# Editing an antibody against a TIGR04076 family protein

The target is a TIGR04076 family protein from an Asgard group archaeon.

Target sequence (residues named without a prefix): MAKKYPVKITIVRKFSSEEVFGHEHYYPDGRKSTLCPHFDENEEIIIDHAYIDLPSDWPCSWAWMDLWKDLSVLSLGGDFSHTEPRITYTTCRDGTKPVVFKLERIEEEEE

Starting antibody Fv (heavy chain H: and light chain L:, each numbered sequentially): VH: EVQLVESGGGVVQPGGSLRLSCAASGFTFKYYSMHWVRQAPGKGLEWVSVIGDDGDNTYYADSVKGRFSISRDDSKNSLYLQMNSLRTEDTALYYCAKNFSYTKGGITRYIPALGVWGQGTTVTVSS VL: QSVLTQPPSASGTPGQRVTISCSGSSSNIGNLIVNWYQQLPGTAPKLLIYSGDKRPSGVPDRFSGSKSGTSASLAISGLQSEDEADYYCAATGRGRTIVFGGGTKLTVL

The predicted pose of the binder on its target:
Amino acid sequence: MAKKYPVKITIVRKFSSEEVFGHEHYYPDGRKSTLCPHFDENEEIIIDHAYIDLPSDWPCSWAWMDLWKDLSVLSLGGDFSHTEPRITYTTCRDGTKPVVFKLERIEEEEE
Amino acid sequence: EVQLVESGGGVVQPGGSLRLSCAASGFTFKYYSMHWVRQAPGKGLEWVSVIGDDGDNTYYADSVKGRFSISRDDSKNSLYLQMNSLRTEDTALYYCAKNFSYTKGGITRYIPALGVWGQGTTVTVSS
Amino acid sequence: QSVLTQPPSASGTPGQRVTISCSGSSSNIGNLIVNWYQQLPGTAPKLLIYSGDKRPSGVPDRFSGSKSGTSASLAISGLQSEDEADYYCAATGRGRTIVFGGGTKLTVL
């Protein structure tokens, strides 16, 4: 089996819909759109090896879909060319109140 | 068991300096954001400062910016608060606190909330 | 000075439901994460509610939190004498800063 690394996910920033649009934004049903309810800014989440399967307590299945390729690359020891080794940044797909994630592979010293 | 033990409190004159320490045990210190919170006698809680788990993200309350410096030494499982230019209003019981975390369903979440608190160390600033 | 307003005191009898409010502006509460802390007399604070409405393991389900607009609430149902304590709301700001409310002294009659 290929070696797999844990990945740390940091919620860097949440943007409100008002920040994104410059005014209040509403869903078609009239409810006000504000902030992502699934993550706390500055929260950290560590994923051991679940780069294919959605973990049962993961807060937002749509964000899982957005992150899983980058999680897979990092978990399997890959790097990205536009950031420091072991690190990448990405966002969820919700352009009306996006969340920015930092993803970092955790490497422990070998014993 | 998780323990946080503060030390370094004492009596100091206005304008003086003190360095507080917080010794941590029972958890993997390097994974946690660490905070200082103070409580003046008979008063409520006032957040003082935070340092992130990699030491890069430090933030301070406006009342202490430029006078206090938070730091950590992960090899010693220790958190520090350097307090300079002390004022009488800095008199308080100073708590060390770590962020809350839990592991469930294949993930570990580290929440920006103060999950475990020490018992505090007293700082008195008086002439 | 605190930008989160709590009533300075609250009271109830055993078995009652008591609600403690925490008010601020949209910049303080409406877009921020609210936590609640319990401080028993002579002790360090303890996390009671995180992320608005979630309980750490070991906190009884009679404690509940909610948030609406610029206000957050802590509710205690089935009030017990050991619930007599100070209760603080706290909000996190941009850049990981924390603001505590002024605290509410709960008396169980």

None of these binders has been made or tested; all structures and binding effects are computed predictions.

1. Problem: Evaluate H:Ile107Glu, L:Asn31Phe, L:Ser51Lys and L:Arg96Gln together: better binder, worse binder, or equivalent? Solution: A far worse binder is predicted. In the starting design, our first baseline, H:Ile107 nestles against Ile45, Ile47, Pro55 and Asp57, while L:Ser51 hydrogen-bonds to Asp40. The variant has no reliable modelled pose. Placing a carboxylate in a largely hydrophobic patch beside Asp57 is plausibly costly, though any of the edits could contribute.

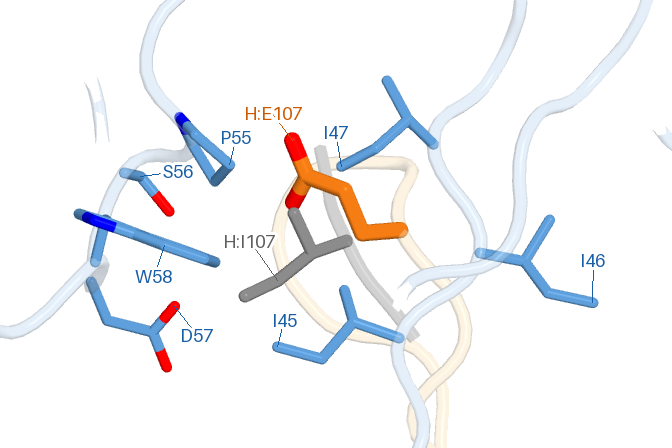
H:Ile107Glu near Ile45, Ile47, Pro55 and Asp57, with the old side chain gray, the new one orange and target residues blue. Here and below, any dashes link polar atoms that lie close in one sampled model; the discussion ignores those that don't recur across predictions.

2. Problem: After H:Thr108Pro and L:Arg96Lys, how well does this antibody bind? Solution: Probably far less well than before, and its placement becomes uncertain. In the baseline, H:Thr108 forms a backbone-to-backbone hydrogen bond with Ile46, and L:Arg96 rests against Asn42. Proline lacks an amide hydrogen and restricts backbone shape, so it may disrupt the pairing with the target's strand.

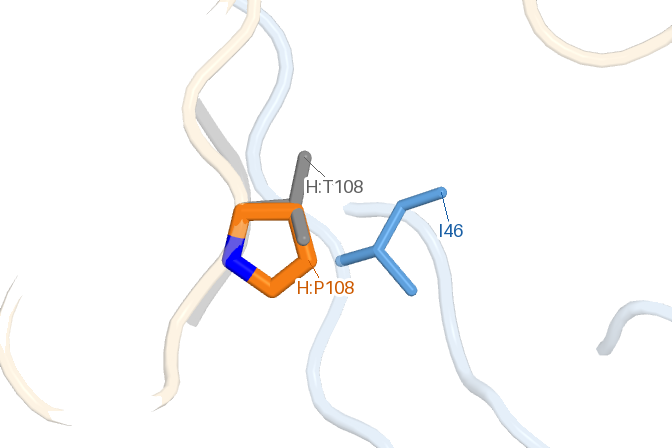
H:Thr108Pro beside target Ile46.

3. Problem: Is combining H:Asp53Gln, H:Arg109Lys, H:Ile111Asp and L:Asn31Ile harmful or helpful to the complex? Solution: Very harmful in the prediction, which yields no trustworthy pose. The baseline has salt bridges from H:Asp53 to Lys8 and from H:Arg109 to Glu43, which H:Ile111 also touches. Removing the first bridge and putting an acid beside Glu43 are both plausible causes.

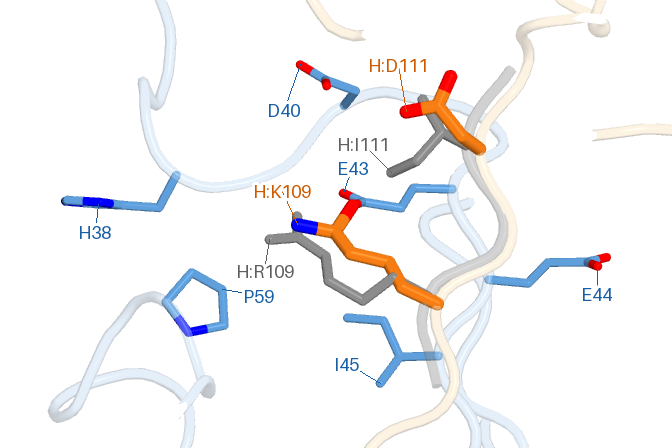
H:Arg109Lys and H:Ile111Asp near Asp40, Glu43 and Ile45.

4. Problem: Evaluate H:Ile111Arg with L:Asn31Tyr: better binder, worse binder, or equivalent? Solution: A better binder is predicted. H:Arg111 keeps isoleucine's contact with Glu43 and adds salt bridges to Asp40 and Glu43. L:Tyr31 reaches Thr34 as well as Leu35. Elsewhere, H:Tyr31 now touches Ile46, and H:Arg109 touches Pro59. Complementary charge and broader packing may both help, and both edits enter the baseline.

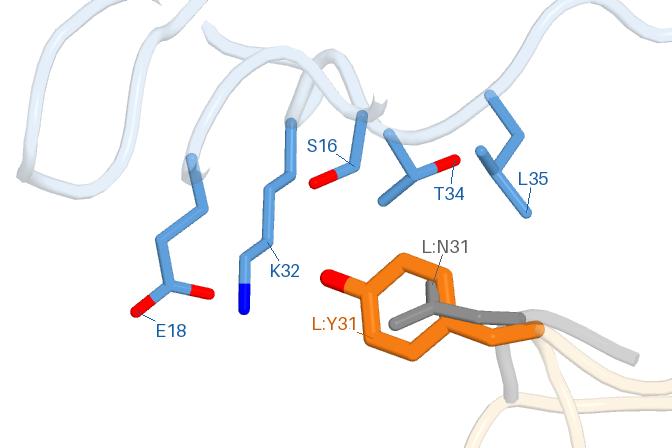
L:Asn31Tyr near Ser16, Thr34 and Leu35.

5. Problem: After H:Asp53Leu and H:Pro112Ala, how well does the antibody bind? Solution: Probably less well than before. Leucine gives up the Lys8 salt bridge and only grazes Lys8 and Glu44. Alanine loses proline's packing against Asp40 and Glu43, and L:Tyr31 slips off Thr34. These losses apparently outweigh any relief of repulsion between H:Asp53 and Glu44, and the baseline stands.

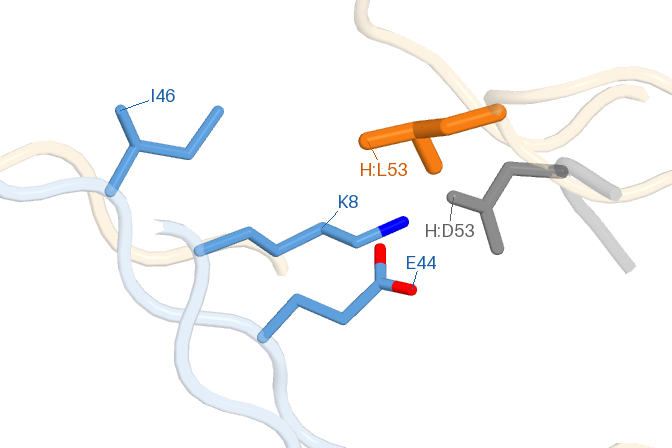
H:Asp53Leu with Lys8, Glu44 and Ile46.

6. Problem: Is the set H:Asp53Gln, H:Thr108Tyr, H:Pro112Tyr and L:Arg96Tyr harmful or helpful? Solution: It is predicted to be very harmful, leaving no dependable structure to inspect. Glutamine cannot keep the Lys8 salt bridge, and the bulky rings may fit poorly where the old residues meet Ile46, Asp40, Glu43 and Asn42.

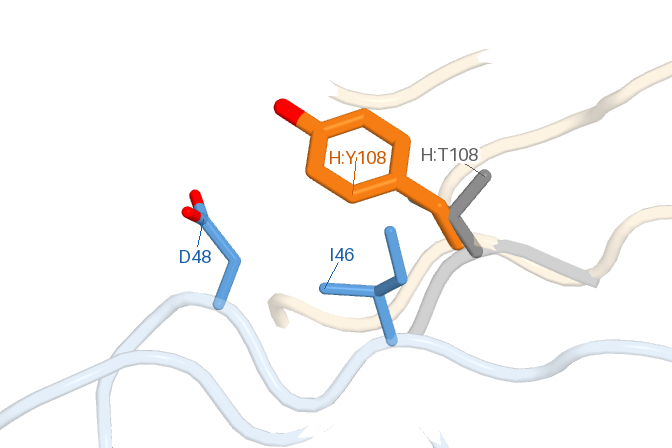
H:Thr108Tyr beside Ile46 and Asp48.

7. Problem: Evaluate H:Gly105Leu, L:Ile33Leu, L:Gly93Asp and L:Arg94Ser: better, worse, or equivalent? Solution: Predicted binding is far worse, with the pose unresolved. In the baseline, H:Gly105 bonds to the Ser56 backbone, L:Ile33 touches Asp40, and L:Arg94 forms salt bridges with Glu19 and Glu41. Removing that arginine while adding a neighboring acid probably suits this acidic surface poorly.

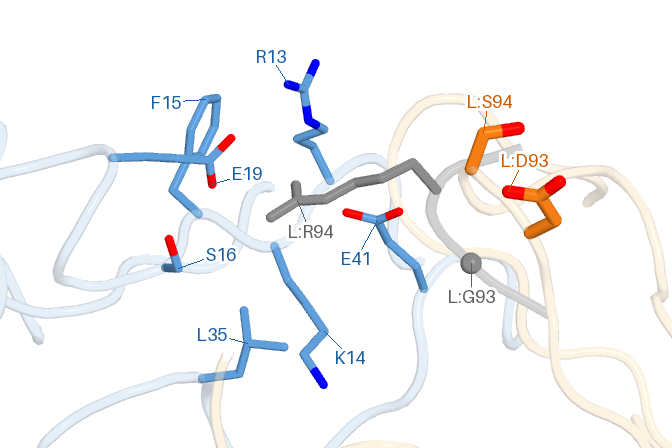
L:Arg94Ser and L:Gly93Asp laid onto the baseline pose near Arg13, Lys14, Glu19 and Glu41.

8. Problem: After H:Ser33Thr and H:Tyr110Phe, how well does the antibody bind? Solution: Probably better than before, so both edits join the baseline. The contacts do not explain the gain. Neither serine nor threonine at H:33 steadily touches the target, and H:Phe110 keeps tyrosine's backbone bond to Glu44 and its packing against Glu44 and Ile46. Elsewhere, H:Gly105 gains a backbone bond to Asp57, while H:Tyr31 leaves Ile46.

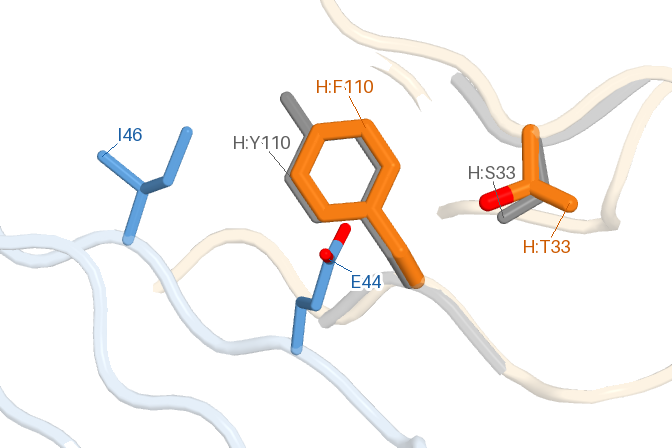
H:Tyr110Phe and H:Ser33Thr, shown with Glu44 and Ile46.

9. Problem: Are H:Gly106Asn, H:Ile107Met, H:Arg111Phe and H:Pro112Met together harmful or helpful? Solution: Helpful, by prediction, and all are carried forward. Where glycine hardly meets the target, H:Asn106 hydrogen-bonds to the backbones of Asp48 and His49. H:Met107 keeps isoleucine's contacts and also reaches Trp58, and H:Tyr102 gains a hydrogen bond to Asp57. H:Met112 meets Asn42 instead of Asp40 and Glu43. H:Phe111 still touches Glu43 but forfeits both salt bridges, while H:Gly105 and H:Arg109 lose bonds to the target backbone. The new contacts seem to more than compensate.

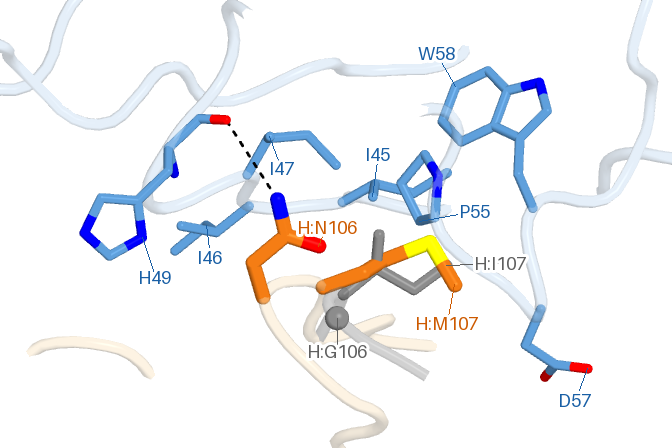
H:Ile107Met and H:Gly106Asn near Ile47, His49, Pro55 and Trp58.

10. Problem: Evaluate H:Thr108Gly with H:Phe110Tyr: better, worse, or equivalent? Solution: A far worse binder is predicted, with no convincing placement. Earlier baselines accommodate H:Tyr110, so suspicion falls on glycine. Branched threonine favors an extended backbone, perhaps supporting the pairing with Ile46 better than glycine, proline or tyrosine does.

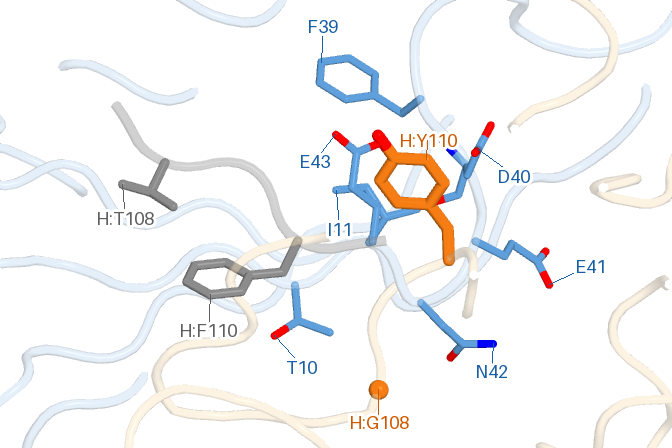
H:Phe110Tyr and H:Thr108Gly laid onto the baseline pose, with Thr10, Asp40, Asn42 and Glu43 drawn.

11. Problem: After H:Tyr31Arg, H:Arg109Asn, L:Arg94Glu and L:Arg96Tyr, how well does the antibody bind? Solution: Probably far less well, and no reliable pose emerges. In the baseline, H:Tyr31 hydrogen-bonds to Glu108, and the replaced arginines pair with Glu43, Glu19, Glu41 and Glu44. Losing those salt bridges, with L:Glu94 now facing acids, is a likely explanation.

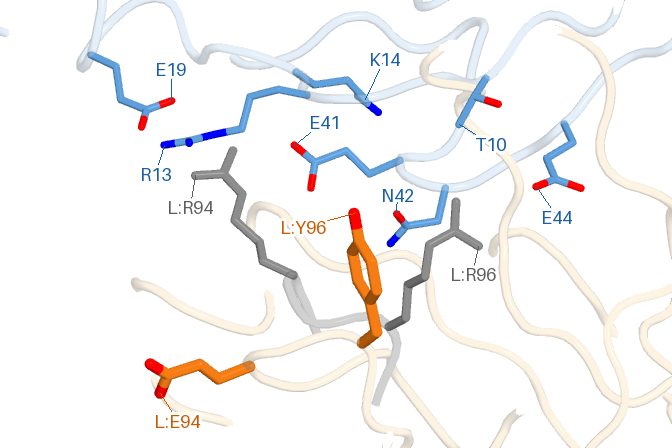
L:Arg94Glu and L:Arg96Tyr laid onto the baseline pose near Glu19, Glu41, Asn42 and Glu44.

12. Problem: Is H:Phe100Tyr with H:Phe111Arg harmful or helpful? Solution: Neither; the prediction is roughly neutral, and the baseline stays. H:100 makes no lasting target contact either way. H:Arg111 trades packing against Glu43 for salt bridges to Asp40 and Glu43. Asp57 gains a bridge from H:Lys104 but loses its hydrogen bond from H:Tyr102. Extra salt bridges need not pay, perhaps because charged groups must shed water to form them.

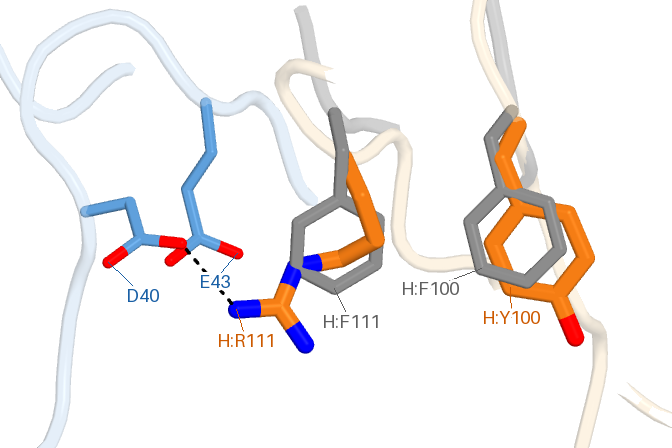
H:Phe111Arg and H:Phe100Tyr, shown with Asp40 and Glu43.

13. Problem: Evaluate H:Asp53His, H:Asn106Phe, H:Phe111Asn and L:Ile33Met: better, worse, or equivalent? Solution: Far worse binding is expected, and the complex cannot be modelled with confidence. The edits put at risk the Lys8 salt bridge, the bonds to Asp48 and His49, and packing against Glu43 and Asp40. Their individual effects cannot be separated.

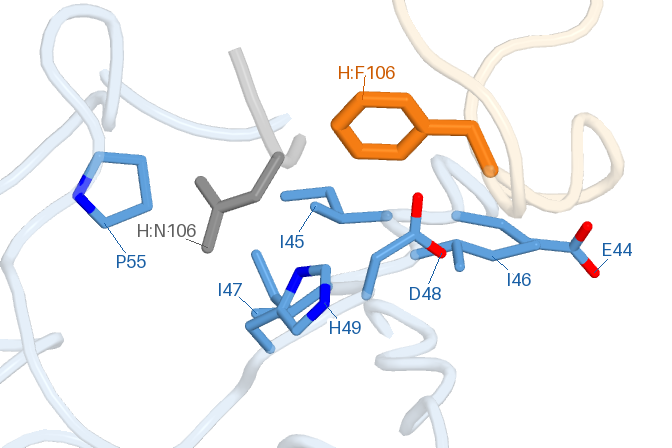
H:Asn106Phe laid onto the baseline pose near Ile47, Asp48 and His49.

14. Problem: After H:Tyr102Phe and H:Phe111Val, how well does the antibody bind? Solution: Probably less well than before. Without its hydroxyl, H:102 loses both its hydrogen bond and its packing with Asp57, although H:Lys104 gains a salt bridge there. Valine still touches Glu43. The missing hydroxyl is a reasonable suspect, but valine's smaller surface may matter too.

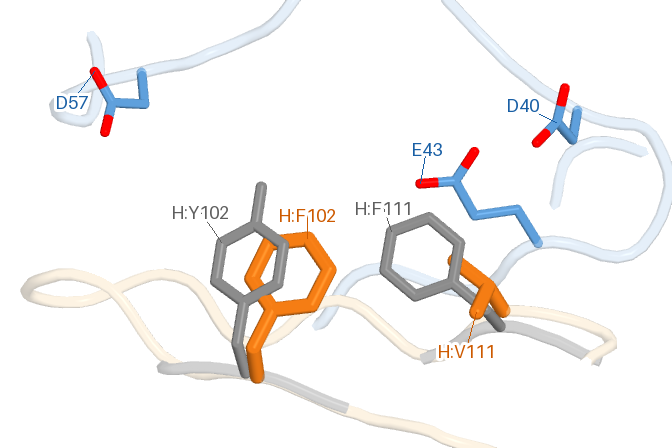
H:Phe111Val and H:Tyr102Phe with Asp40, Glu43 and Asp57.

15. Problem: Is H:Phe110Ser with L:Arg96Gln harmful or helpful? Solution: Neither; predicted binding is about the same, and the edits are not kept. Serine loses the ring's packing against Glu44 and Ile46 but retains the backbone bond to Glu44. Glutamine still touches Asn42, without arginine's hydrogen bond there or its Glu44 salt bridge. This suggests that the backbone at H:110 matters more than the ring.

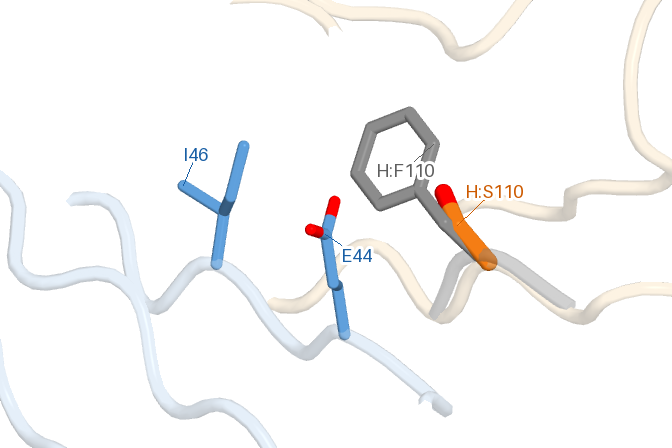
H:Phe110Ser beside Glu44 and Ile46.

The best design overall comes from trial 9 and is predicted to bind far better than the start. It carries H:Ser33Thr, H:Gly106Asn, H:Ile107Met, H:Tyr110Phe, H:Ile111Phe, H:Pro112Met and L:Asn31Tyr.

Final sequence: VH: EVQLVESGGGVVQPGGSLRLSCAASGFTFKYYTMHWVRQAPGKGLEWVSVIGDDGDNTYYADSVKGRFSISRDDSKNSLYLQMNSLRTEDTALYYCAKNFSYTKGNMTRFFMALGVWGQGTTVTVSS VL: QSVLTQPPSASGTPGQRVTISCSGSSSNIGYLIVNWYQQLPGTAPKLLIYSGDKRPSGVPDRFSGSKSGTSASLAISGLQSEDEADYYCAATGRGRTIVFGGGTKLTVL

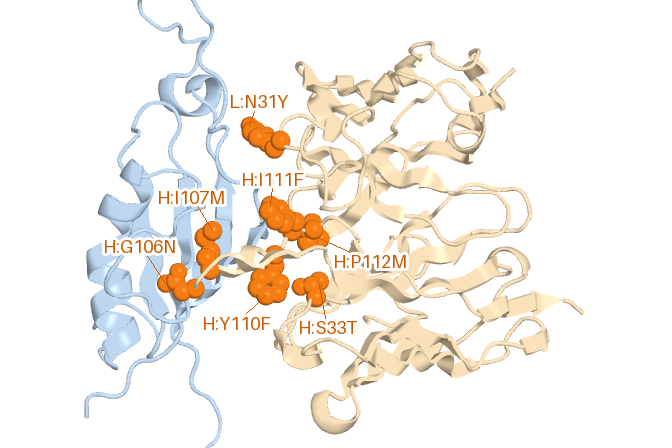
The final complex, with the target pale blue, the binder pale orange and side chains that differ from the start as orange spheres.

Against this target, the predictions favor a third heavy-chain binding loop whose backbone pairs with Asp48, Ile46 and Glu44 through H:106, H:108 and H:110. They favor asparagine at H:106, threonine at H:108, a hydrophobic side chain at H:107 for the patch around Ile45, Ile47 and Pro55, and tyrosine at H:102 and L:31. Around that core, the favored designs keep H:Arg109 and L:Arg94 against target acids and H:Asp53 against Lys8. There appears to be more freedom at H:110 and L:96, and either phenylalanine or arginine serves at H:111.

The predictions disfavor new acids near the target's acidic residues, replacement of H:Thr108, and loss of the charges at H:53, H:109 and L:94. Because every trial combines edits, each single-position preference remains an inference.